# Shaping a nanobody against a PadR family regulator

Our target was a bacterial transcriptional regulator of the PadR family, and the sequence used may represent just one domain of it.

Target sequence: MPKGDFLGEFELFVLLALVHLGEDAYGVTIRQEIERRTDRAVAIGAVYATLARLQDKGLVRHAISEPQPIQGGRARKCFTLTPAGDRALAHTTGMLARMMHGWRPRTQPR

The binder was a nanobody of 125 residues.

Starting design: QVQLVESGGGSVQAGGSLRLSCAASGYIYDIHSMGWFRQAPGKEREGVAALLTISGKTYYADSVKGRFTVSLDNAKNTVYLQMNSLKPEDTALYYCAAGGSISRPPIEPEDVDYWGQGTQVTVSA

Predicted starting complex, target first:
């Protein structure tokens, strides 16, 4: 899929975090998921700035979840892939798989 | 360009178990979901179980929940269907299915990009 824009590395990480988190994709959980999987420190502001860019591209959408019985009782914004986001992510991961084919027969855990 | 090859079908008495396998080969880089459908004589092809390859999330038809388990071996590009507590109603031709969506499992035939040839499962009373 040739596009005028491509996904940046952090945009890719945010989209993949949405895939792993499903209905639990909030700004804080997205940050935590990326940190857990990549071992890099992630600023919450970077997550929200990236989500805003992805929303502007039509790749994610948001809704407010029901309030939780927690201090404050405040509803949280959750994020999901759009059909366009699904297609863009599928395309990018396919390209990455092709570039990685034959590069390393296995990955060593760290 | 993708080939899906099923194995593991056969005959079993009610209450028994079978394990189906489906190996994917060829141009597999765009496959992001895999699953199983079945078709009994005189019935339409129906989704049985599916998974999304990146998240690992699984989906099951209500009629098989708790009895069937779908799983994936990424290194072998092989999806499995463990079928326990089999009933005569499970008798059908079982098809491996694969699709390109990361977040939509292949639970309807229109979501499937690649089909296997099918393997027969027969459950006698």
């Amino acid at each position: 899929m040739p596009k005028g824009d491509f996904l940046g590395e952090f945009e890719l990480f945010v989209l993949l975090a949405l895939v792993h988190l499903g209905e639990d994709a909030y700004g804080v959980t997205i940050r935590q998921e990326i940190e857990r999987r990549t071992d890099r420190a992630v600023a919450i502001g970077a997550v929200y700035a990236t989500l805003a860019r992805l929303q502007d591209k039509g790749l994610v959408r948001h809704a407010i979840s029901e309030p939780q019985p927690i201090q404050g009782g405040r509803a949280r914004k959750c994020f999901t892939l759009t059909p366009a986001g699904d297609r863009a992510l599928a395309h990018t991961t396919g390209m990455l798989a092709r570039m990685m084919h034959g590069w390393r027969p296995r990955t060593q855990p760290r | 360009q993708v080939q899906l090859v099923e194995s593991g079908g056969g005959s079993v008495q009610a209450g028994g178990s079978l394990r189906l396998s489906c190996a994917a080969s060829g141009y597999i880089y765009d496959i992001h979901s895999m699953g199983w459908f079945r078709q009994a004589p005189g019935k339409e092809r129906e989704g049985v179980a599916a998974l999304l390859t990146i998240s690992g999330k699984t989906y099951y038809a209500d009629s098989v929940k708790g009895r069937f388990t779908v799983s994936l071996d990424n290194a072998k590009n092989t999806v499995y269907l463990q079928m326990n507590s089999l009933k005569p109603e499970d008798t059908a031709l079982y098809y491996c299915a694969a699709g390109g969506s990361i977040s939509r499992p292949p639970i309807e035939p229109e979501d499937v990009d690649y089909w296997g040839q099918g393997t027969q499962v027969t459950v006698s009373a």

The site was mostly helical, taking in target Val19 and His20 and a stretch from Asp86 to Arg98, with Leu81 on a strand and His101 in a loop. Every structure and outcome here was computed, and no binding was measured.

Numbering runs sequentially along each chain, rather than following an antibody scheme. All edits were made in the binder, and each mutant was built on and compared with the baseline, the best design up to that point.

## 1. H32F

We began in CDR1, where binder His32 rested against target Ala90 and hydrogen-bonded to its backbone. With phenylalanine there, the prediction came out about level. The new ring gave up the hydrogen bond but touched both Ala90 and Thr93, so added packing may have offset the loss. The starting design remained the baseline.

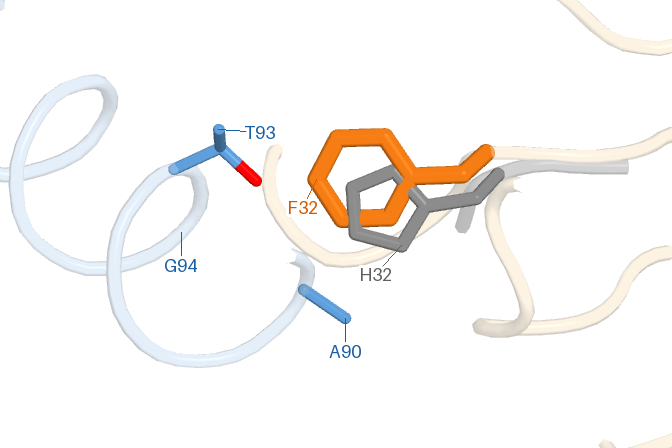
H32F near target Ala90, Thr93 and Gly94, with the old side chain in gray, the new one in orange and the target's residues in blue. Dashes in these pictures mark polar contacts in a single prediction; a bond that most other predictions lack is treated as absent in the text.

## 2. Y27L + Y29D

Both of these CDR1 tyrosines lay against target Arg98. Tyr27 also hydrogen-bonded to it, while Tyr29 touched target Ala97 and His101 and hydrogen-bonded to the latter.

The mutant came out behind in the prediction and was dropped. It had no reliable pose to inspect. Removing both rings plausibly stripped away useful packing, though neither edit could be blamed individually.

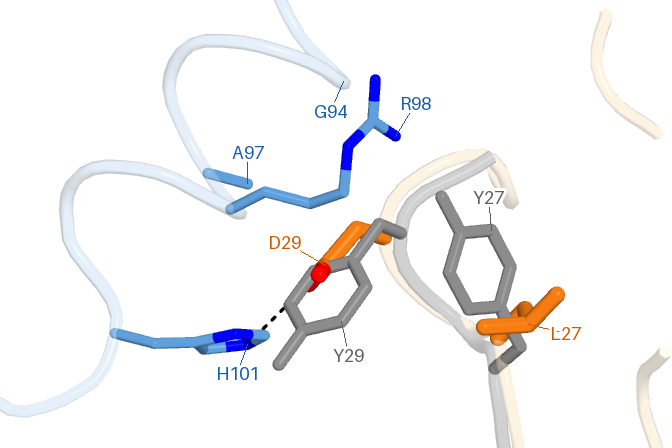
Y27L + Y29D beside target Gly94, Ala97, Arg98 and His101.

## 3. D30F + S55T

Binder Asp30, in CDR1, formed a salt bridge with target Arg98, and Ser55, in CDR2, touched target Val19. The modelled interaction got stronger, and this mutant became the baseline.

Phe30 spread across target His91, Gly94, Met95 and Arg98, while Thr55 reached His20 as well as Val19. Nearby, binder Ile54 traded target Leu16 and Val19 for Thr93, and binder Lys57 gained a hydrogen bond to the Val19 backbone. Broader packing probably helped, but this comparison could not divide the credit.

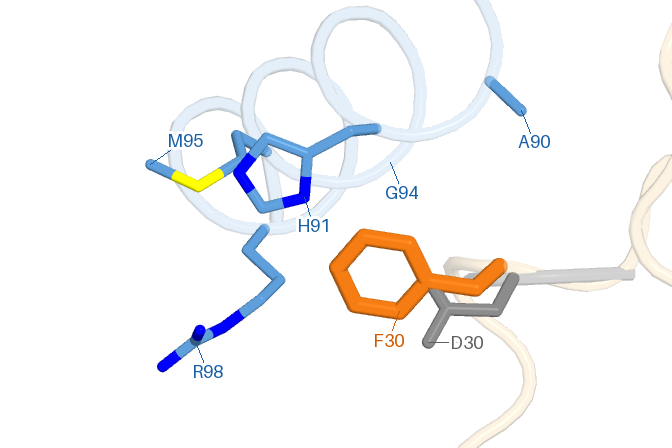
D30F among target Ala90, His91, Gly94, Met95 and Arg98.

## 4. H32S

In this baseline, binder His32 touched target Ala90 and Thr93, hydrogen-bonding to Thr93 and to the Ala90 backbone. The serine mutant scored below it and was set aside. Ser32 only grazed Ala90, suggesting that a side chain needed more reach to cover this patch of helix.

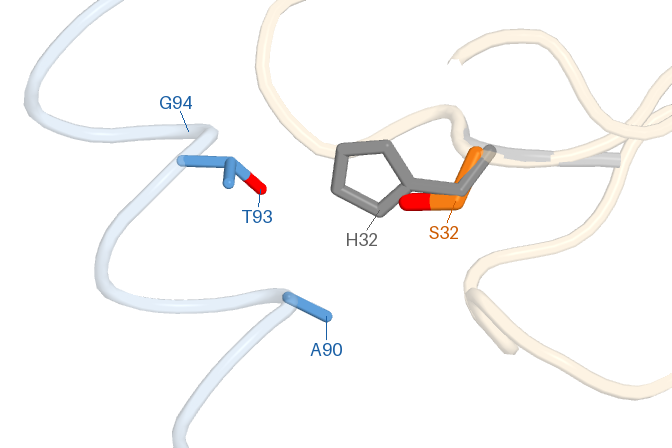
H32S next to target Ala90, Thr93 and Gly94.

## 5. Y29F

This edit removed just the hydroxyl of binder Tyr29, which contacted target Ala97, Arg98 and His101 and hydrogen-bonded to His101. It was expected to reduce affinity sharply, and the baseline stood. No dependable pose emerged. Since the ring was preserved, the likeliest explanation was the loss of the hydroxyl's bond to His101.

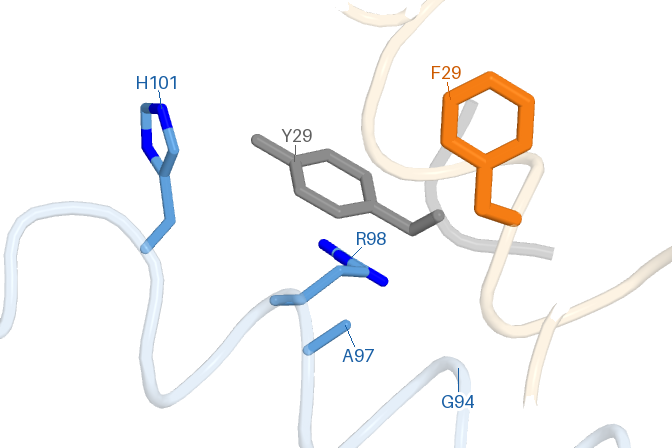
Y29F laid onto the earlier design's pose, with target Gly94, Ala97, Arg98 and His101.

## 6. Y27Q + G100K + R104K + E108R

Binder Tyr27 leaned on target Arg98 and hydrogen-bonded to it. The other positions were in CDR3: Gly100 brushed target Asp86 and Ala90, Arg104 brushed Asp86, and Glu108 had no lasting contact.

The mutant came out ahead in the prediction, and all four edits were carried forward. The contacts did not explain why. Gln27, Lys100 and Lys104 only skimmed the target, and Arg108 stayed clear. Binder Ile54 even lost its contact with target Thr93, and Lys57 its hydrogen bond. Added positive charge near target Asp86 might have helped, and Tyr27 was evidently replaceable in this combination.

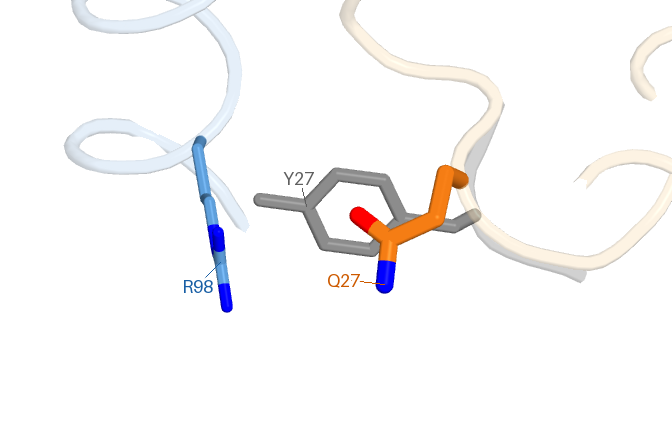
Y27Q beside target Arg98.

## 7. I102N

Binder Ile102, in CDR3, nestled against target Asp86, Leu89, Ala90 and Thr93, and its backbone hydrogen-bonded to Asp86. With asparagine, the modelled interaction got much weaker, and the edit was discarded. The mutant could not be placed with confidence. A polar amide was probably a poor substitute for a hydrophobic side chain on this largely nonpolar patch.

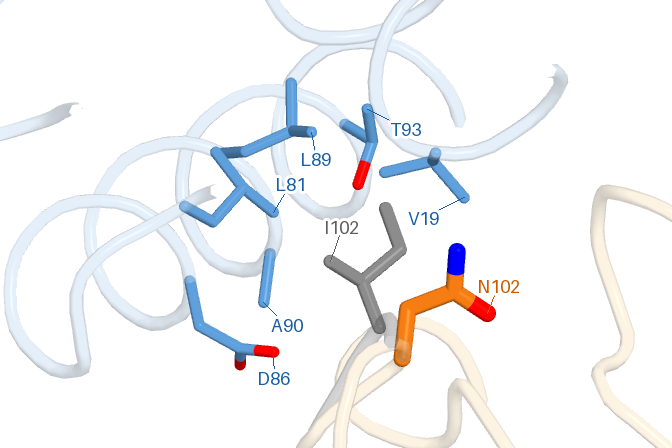
I102N laid onto the earlier design's pose, with target Val19, Leu81, Asp86, Leu89, Ala90 and Thr93.

## 8. T55L

Binder Thr55 sat against target Val19 and His20. The leucine mutant scored far below the baseline, so threonine stayed. Yet Leu55 touched the same residues, and binder Ile54 regained target Thr93. The contacts left the decline unexplained, although leucine's different shape or lack of a hydroxyl might have mattered.

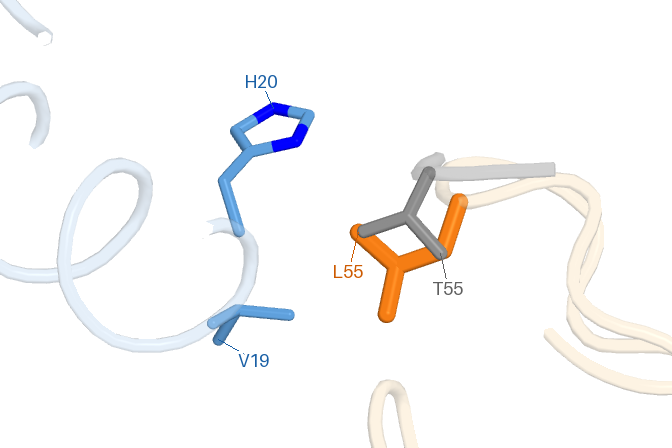
T55L against target Val19 and His20.

## 9. Y29W + S103Y

Binder Tyr29 covered target Ala97, Arg98 and His101, with its hydrogen bond to His101. In CDR3, Ser103 hydrogen-bonded to target Asp86 through both backbone and side chain.

Together, the edits were expected to reduce affinity, and neither was kept. Trp29 extended its coverage to target Gly94 and Tyr103 lay against Asp86, but both positions lost their hydrogen bonds. Binder Ile102 also exchanged target Thr93 for Val19. Bigger rings apparently failed to compensate for the missing polar contacts.

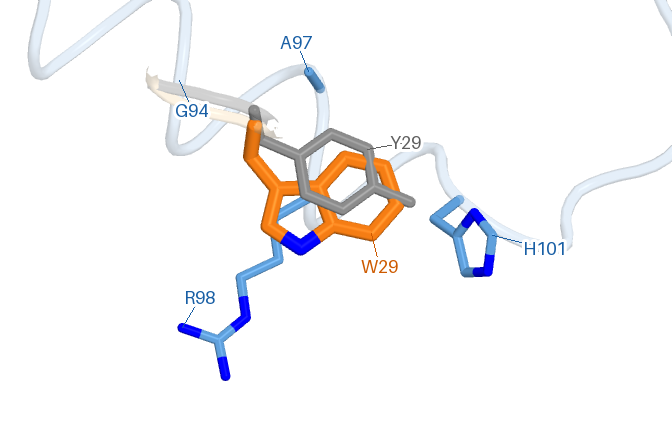
Y29W over target Gly94, Ala97, Arg98 and His101.

## 10. I54V + T55V + S101D + S103K

In CDR2, Ile54 lightly touched target His20, and Thr55 met Val19 and His20. In CDR3, Ser101 and Ser103 both hydrogen-bonded to target Asp86.

This mutant fell far behind in the prediction and was rejected. Its pose was too uncertain to read. Replacing both serines, one with a negative charge beside Asp86, could have disrupted that anchor, but the CDR2 edits might also have contributed.

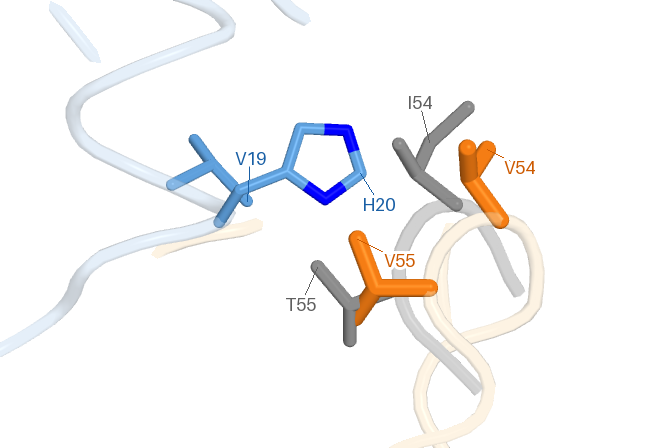
I54V + T55V laid onto the earlier design's pose, with target Val19 and His20.

## 11. Q27Y + F30V + T55E + S103Y

Binder Gln27 skimmed target Arg98, and Phe30 covered target His91, Gly94 and Met95. Binder Thr55 met target Val19 and His20, while Ser103 bonded to target Asp86.

The modelled interaction weakened greatly, leaving the baseline in place. Again there was no trustworthy pose. Shrinking Phe30, putting a charge beside target Val19 and replacing Ser103 were all plausible costs, and restoring Tyr27 did not rescue the combination.

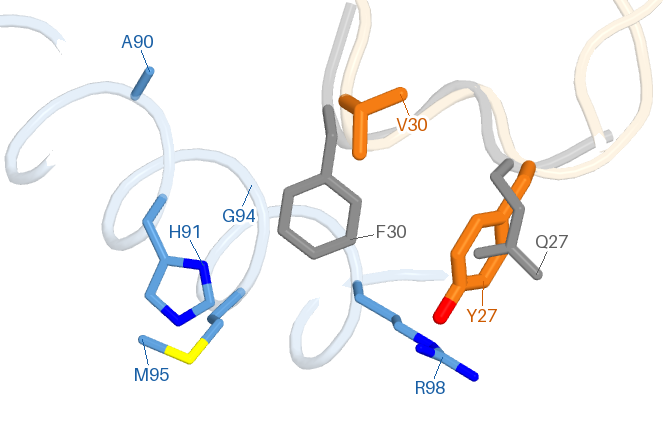
Q27Y + F30V laid onto the earlier design's pose, with target Ala90, His91, Gly94, Met95 and Arg98.

## 12. I102K

We returned to binder Ile102, which contacted target Asp86, Leu89, Ala90 and Thr93 and made a backbone hydrogen bond to Asp86. Lysine scored far below isoleucine and was not retained. No convincing pose formed, despite the chance of pairing with Asp86. Taken with the asparagine mutant, this suggested a need for hydrophobic bulk here.

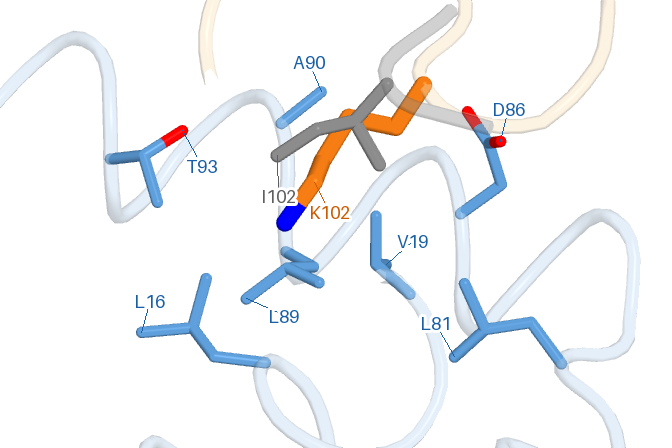
I102K laid onto the earlier design's pose, with target Leu16, Val19, Leu81, Asp86, Leu89, Ala90 and Thr93.

## 13. F30D + H32F

Binder Phe30 lay across target His91, Gly94 and Met95, while His32 touched and hydrogen-bonded to target Ala90 and Thr93. Predicted affinity was essentially unchanged, and so the baseline was too.

Asp30 recovered its salt bridge with target Arg98, and Phe32 covered Ala90 and Thr93 without hydrogen bonds. One position had traded packing for a polar contact and the other had done the reverse. Their effects may have been small or may have cancelled.

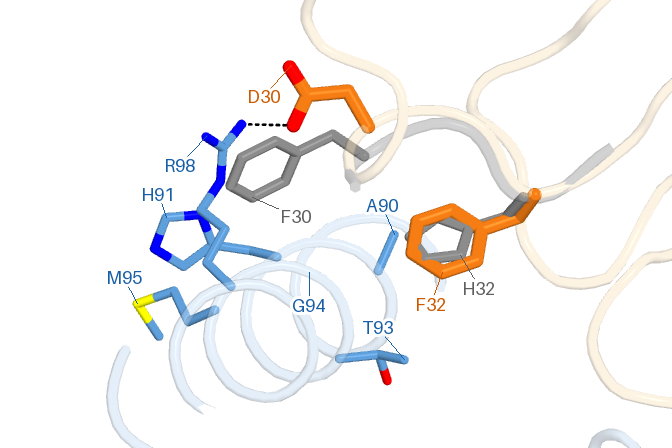
F30D + H32F along target Ala90, His91, Thr93, Gly94, Met95 and Arg98.

## 14. T55Y

Here an aromatic ring replaced binder Thr55, the neighbour of target Val19 and His20. The mutant came out behind in the prediction and went no further.

Tyr55 kept both contacts, reached target Arg37 and hydrogen-bonded to the backbone of target Leu16, so more contacts did not guarantee a better design. Nor was size a complete explanation, since the smaller leucine had fared worse still.

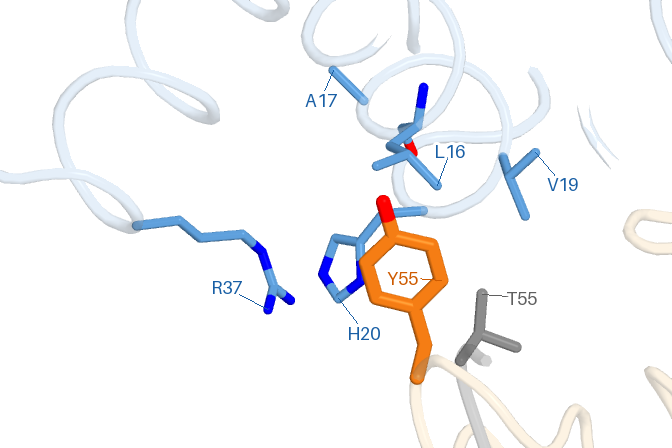
T55Y among target Leu16, Ala17, Val19, His20 and Arg37.

## 15. T55S

This edit took a methyl group from binder Thr55, where it met target Val19 and His20. The modelled interaction got weaker, and threonine stayed.

Ser55 made only glancing contact with either residue, suggesting that the methyl supplied useful packing. This also supported a contribution from S55T to the gain in mutant 3.

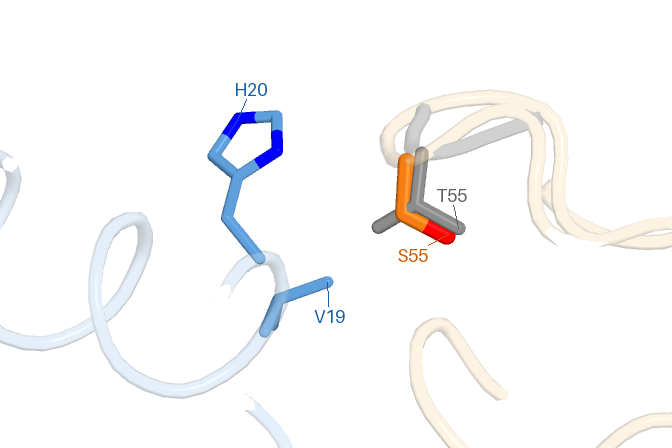
T55S beside target Val19 and His20.

## 16. H32F + I107T

Binder His32 still touched and hydrogen-bonded to target Ala90 and Thr93, whereas Ile107, in CDR3, made no persistent contact. The pair was expected to enhance affinity and became the new baseline.

Phe32 rested on Ala90 and Thr93, binder Phe30 regained target Arg98, and Thr107 stayed off the target. H32F alone had been neutral in the starting design, so the gain could have come from I107T, from the combination or from the changed background.

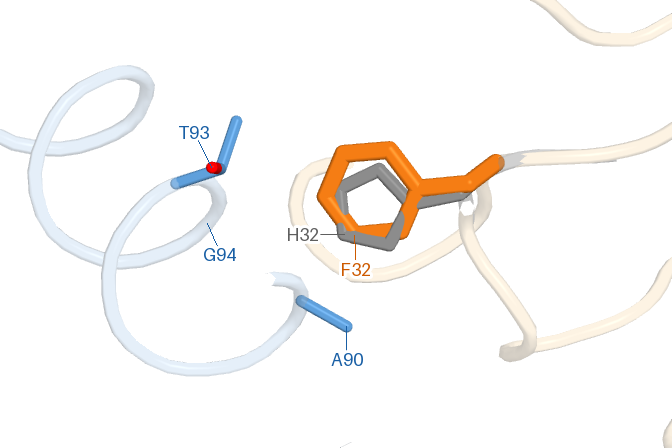
H32F against target Ala90, Thr93 and Gly94.

## 17. P106I

Binder Pro106, in CDR3, had no regular contact with the target. The isoleucine mutant scored above the baseline and replaced it.

Ile106 did not engage the target either, although binder Ile54 picked up target Val19. The effect was presumably indirect. Proline restricts the backbone, and removing it may have let the loop settle differently.

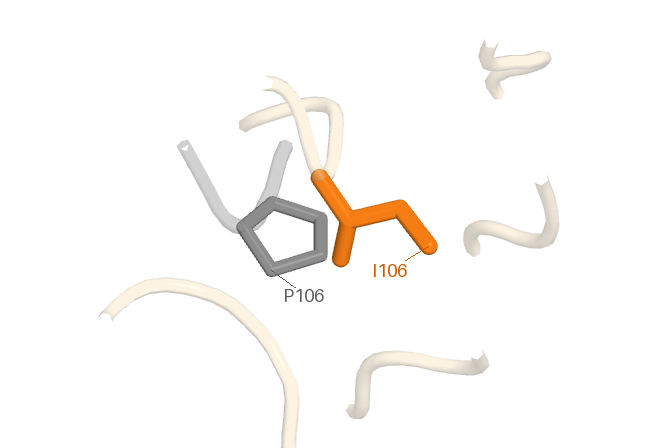
P106I, with no target residue close enough to be drawn.

## 18. F32Y + S101Q

Binder Phe32 covered target Ala90 and Thr93, and Ser101 hydrogen-bonded to target Asp86. The mutant came out behind in the prediction, and neither edit was kept.

Tyr32 retained the packing and added hydrogen bonds to Thr93 and the backbones of target Ala90 and Gly94. However, Gln101 touched Asp86 without bonding to it, and binder Phe30 lost target Met95. Those losses may have outweighed the new bonds, though the edits were not tested separately.

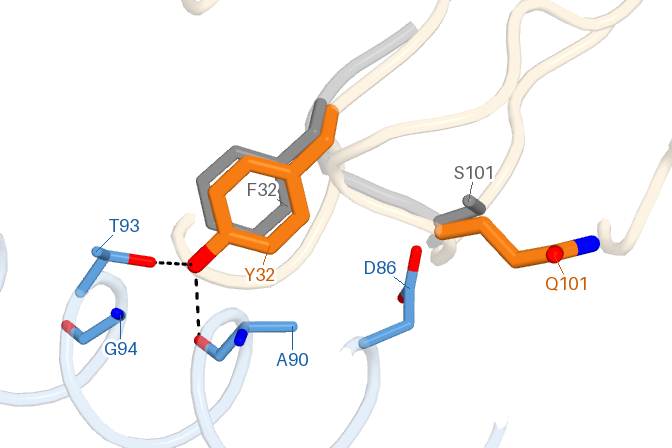
F32Y + S101Q near target Asp86, Ala90, Thr93 and Gly94.

## What this target wants from a binder

The best design overall was mutant 17, carrying Y27Q + D30F + H32F + S55T + G100K + R104K + P106I + I107T + E108R. It scored far above the start, with a confidently predicted interface.

Final design: QVQLVESGGGSVQAGGSLRLSCAASGQIYFIFSMGWFRQAPGKEREGVAALLTITGKTYYADSVKGRFTVSLDNAKNTVYLQMNSLKPEDTALYYCAAGKSISKPITRPEDVDYWGQGTQVTVSA

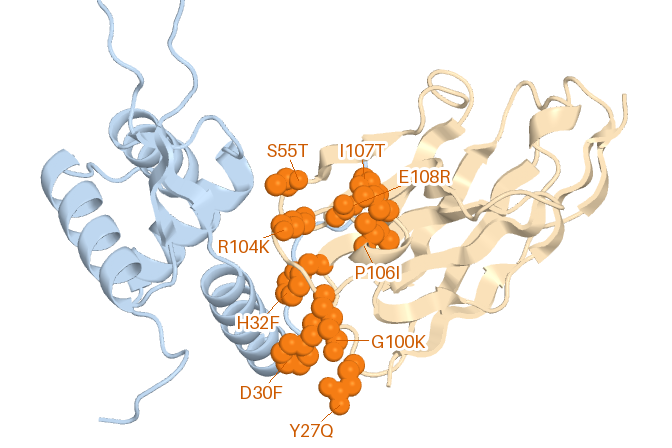
The final complex, with the target in pale blue, the binder in pale orange and the side chains that differ from the start as orange spheres.

In CDR1, the predictions favored tyrosine at binder position 29, with its ring against target Gly94, Ala97 and Arg98 and its hydroxyl available to His101. Phenylalanines at 30 and 32 covered the helix from target Ala90 to Arg98. These were softer preferences, since aspartate at 30 and histidine at 32 also served, though serine at 32 did not.

In CDR2, they favored compact, branched threonine at 55 against target Val19, alongside binder Ile54, which met Val19 and His20. In CDR3, they favored hydrophobic Ile102 over target Leu89, Ala90 and Thr93, flanked by small serines at 101 and 103 that hydrogen-bonded to target Asp86. The serines were only ever changed in combination, so their case was less direct. Edits away from the interface, notably P106I, could also help.

The predictions argued against removing the hydroxyl of binder Tyr29, putting polar or charged residues at 102, swapping Thr55 for serine, leucine or tyrosine, and giving up the hydrogen bonds to target Asp86 for bulkier side chains.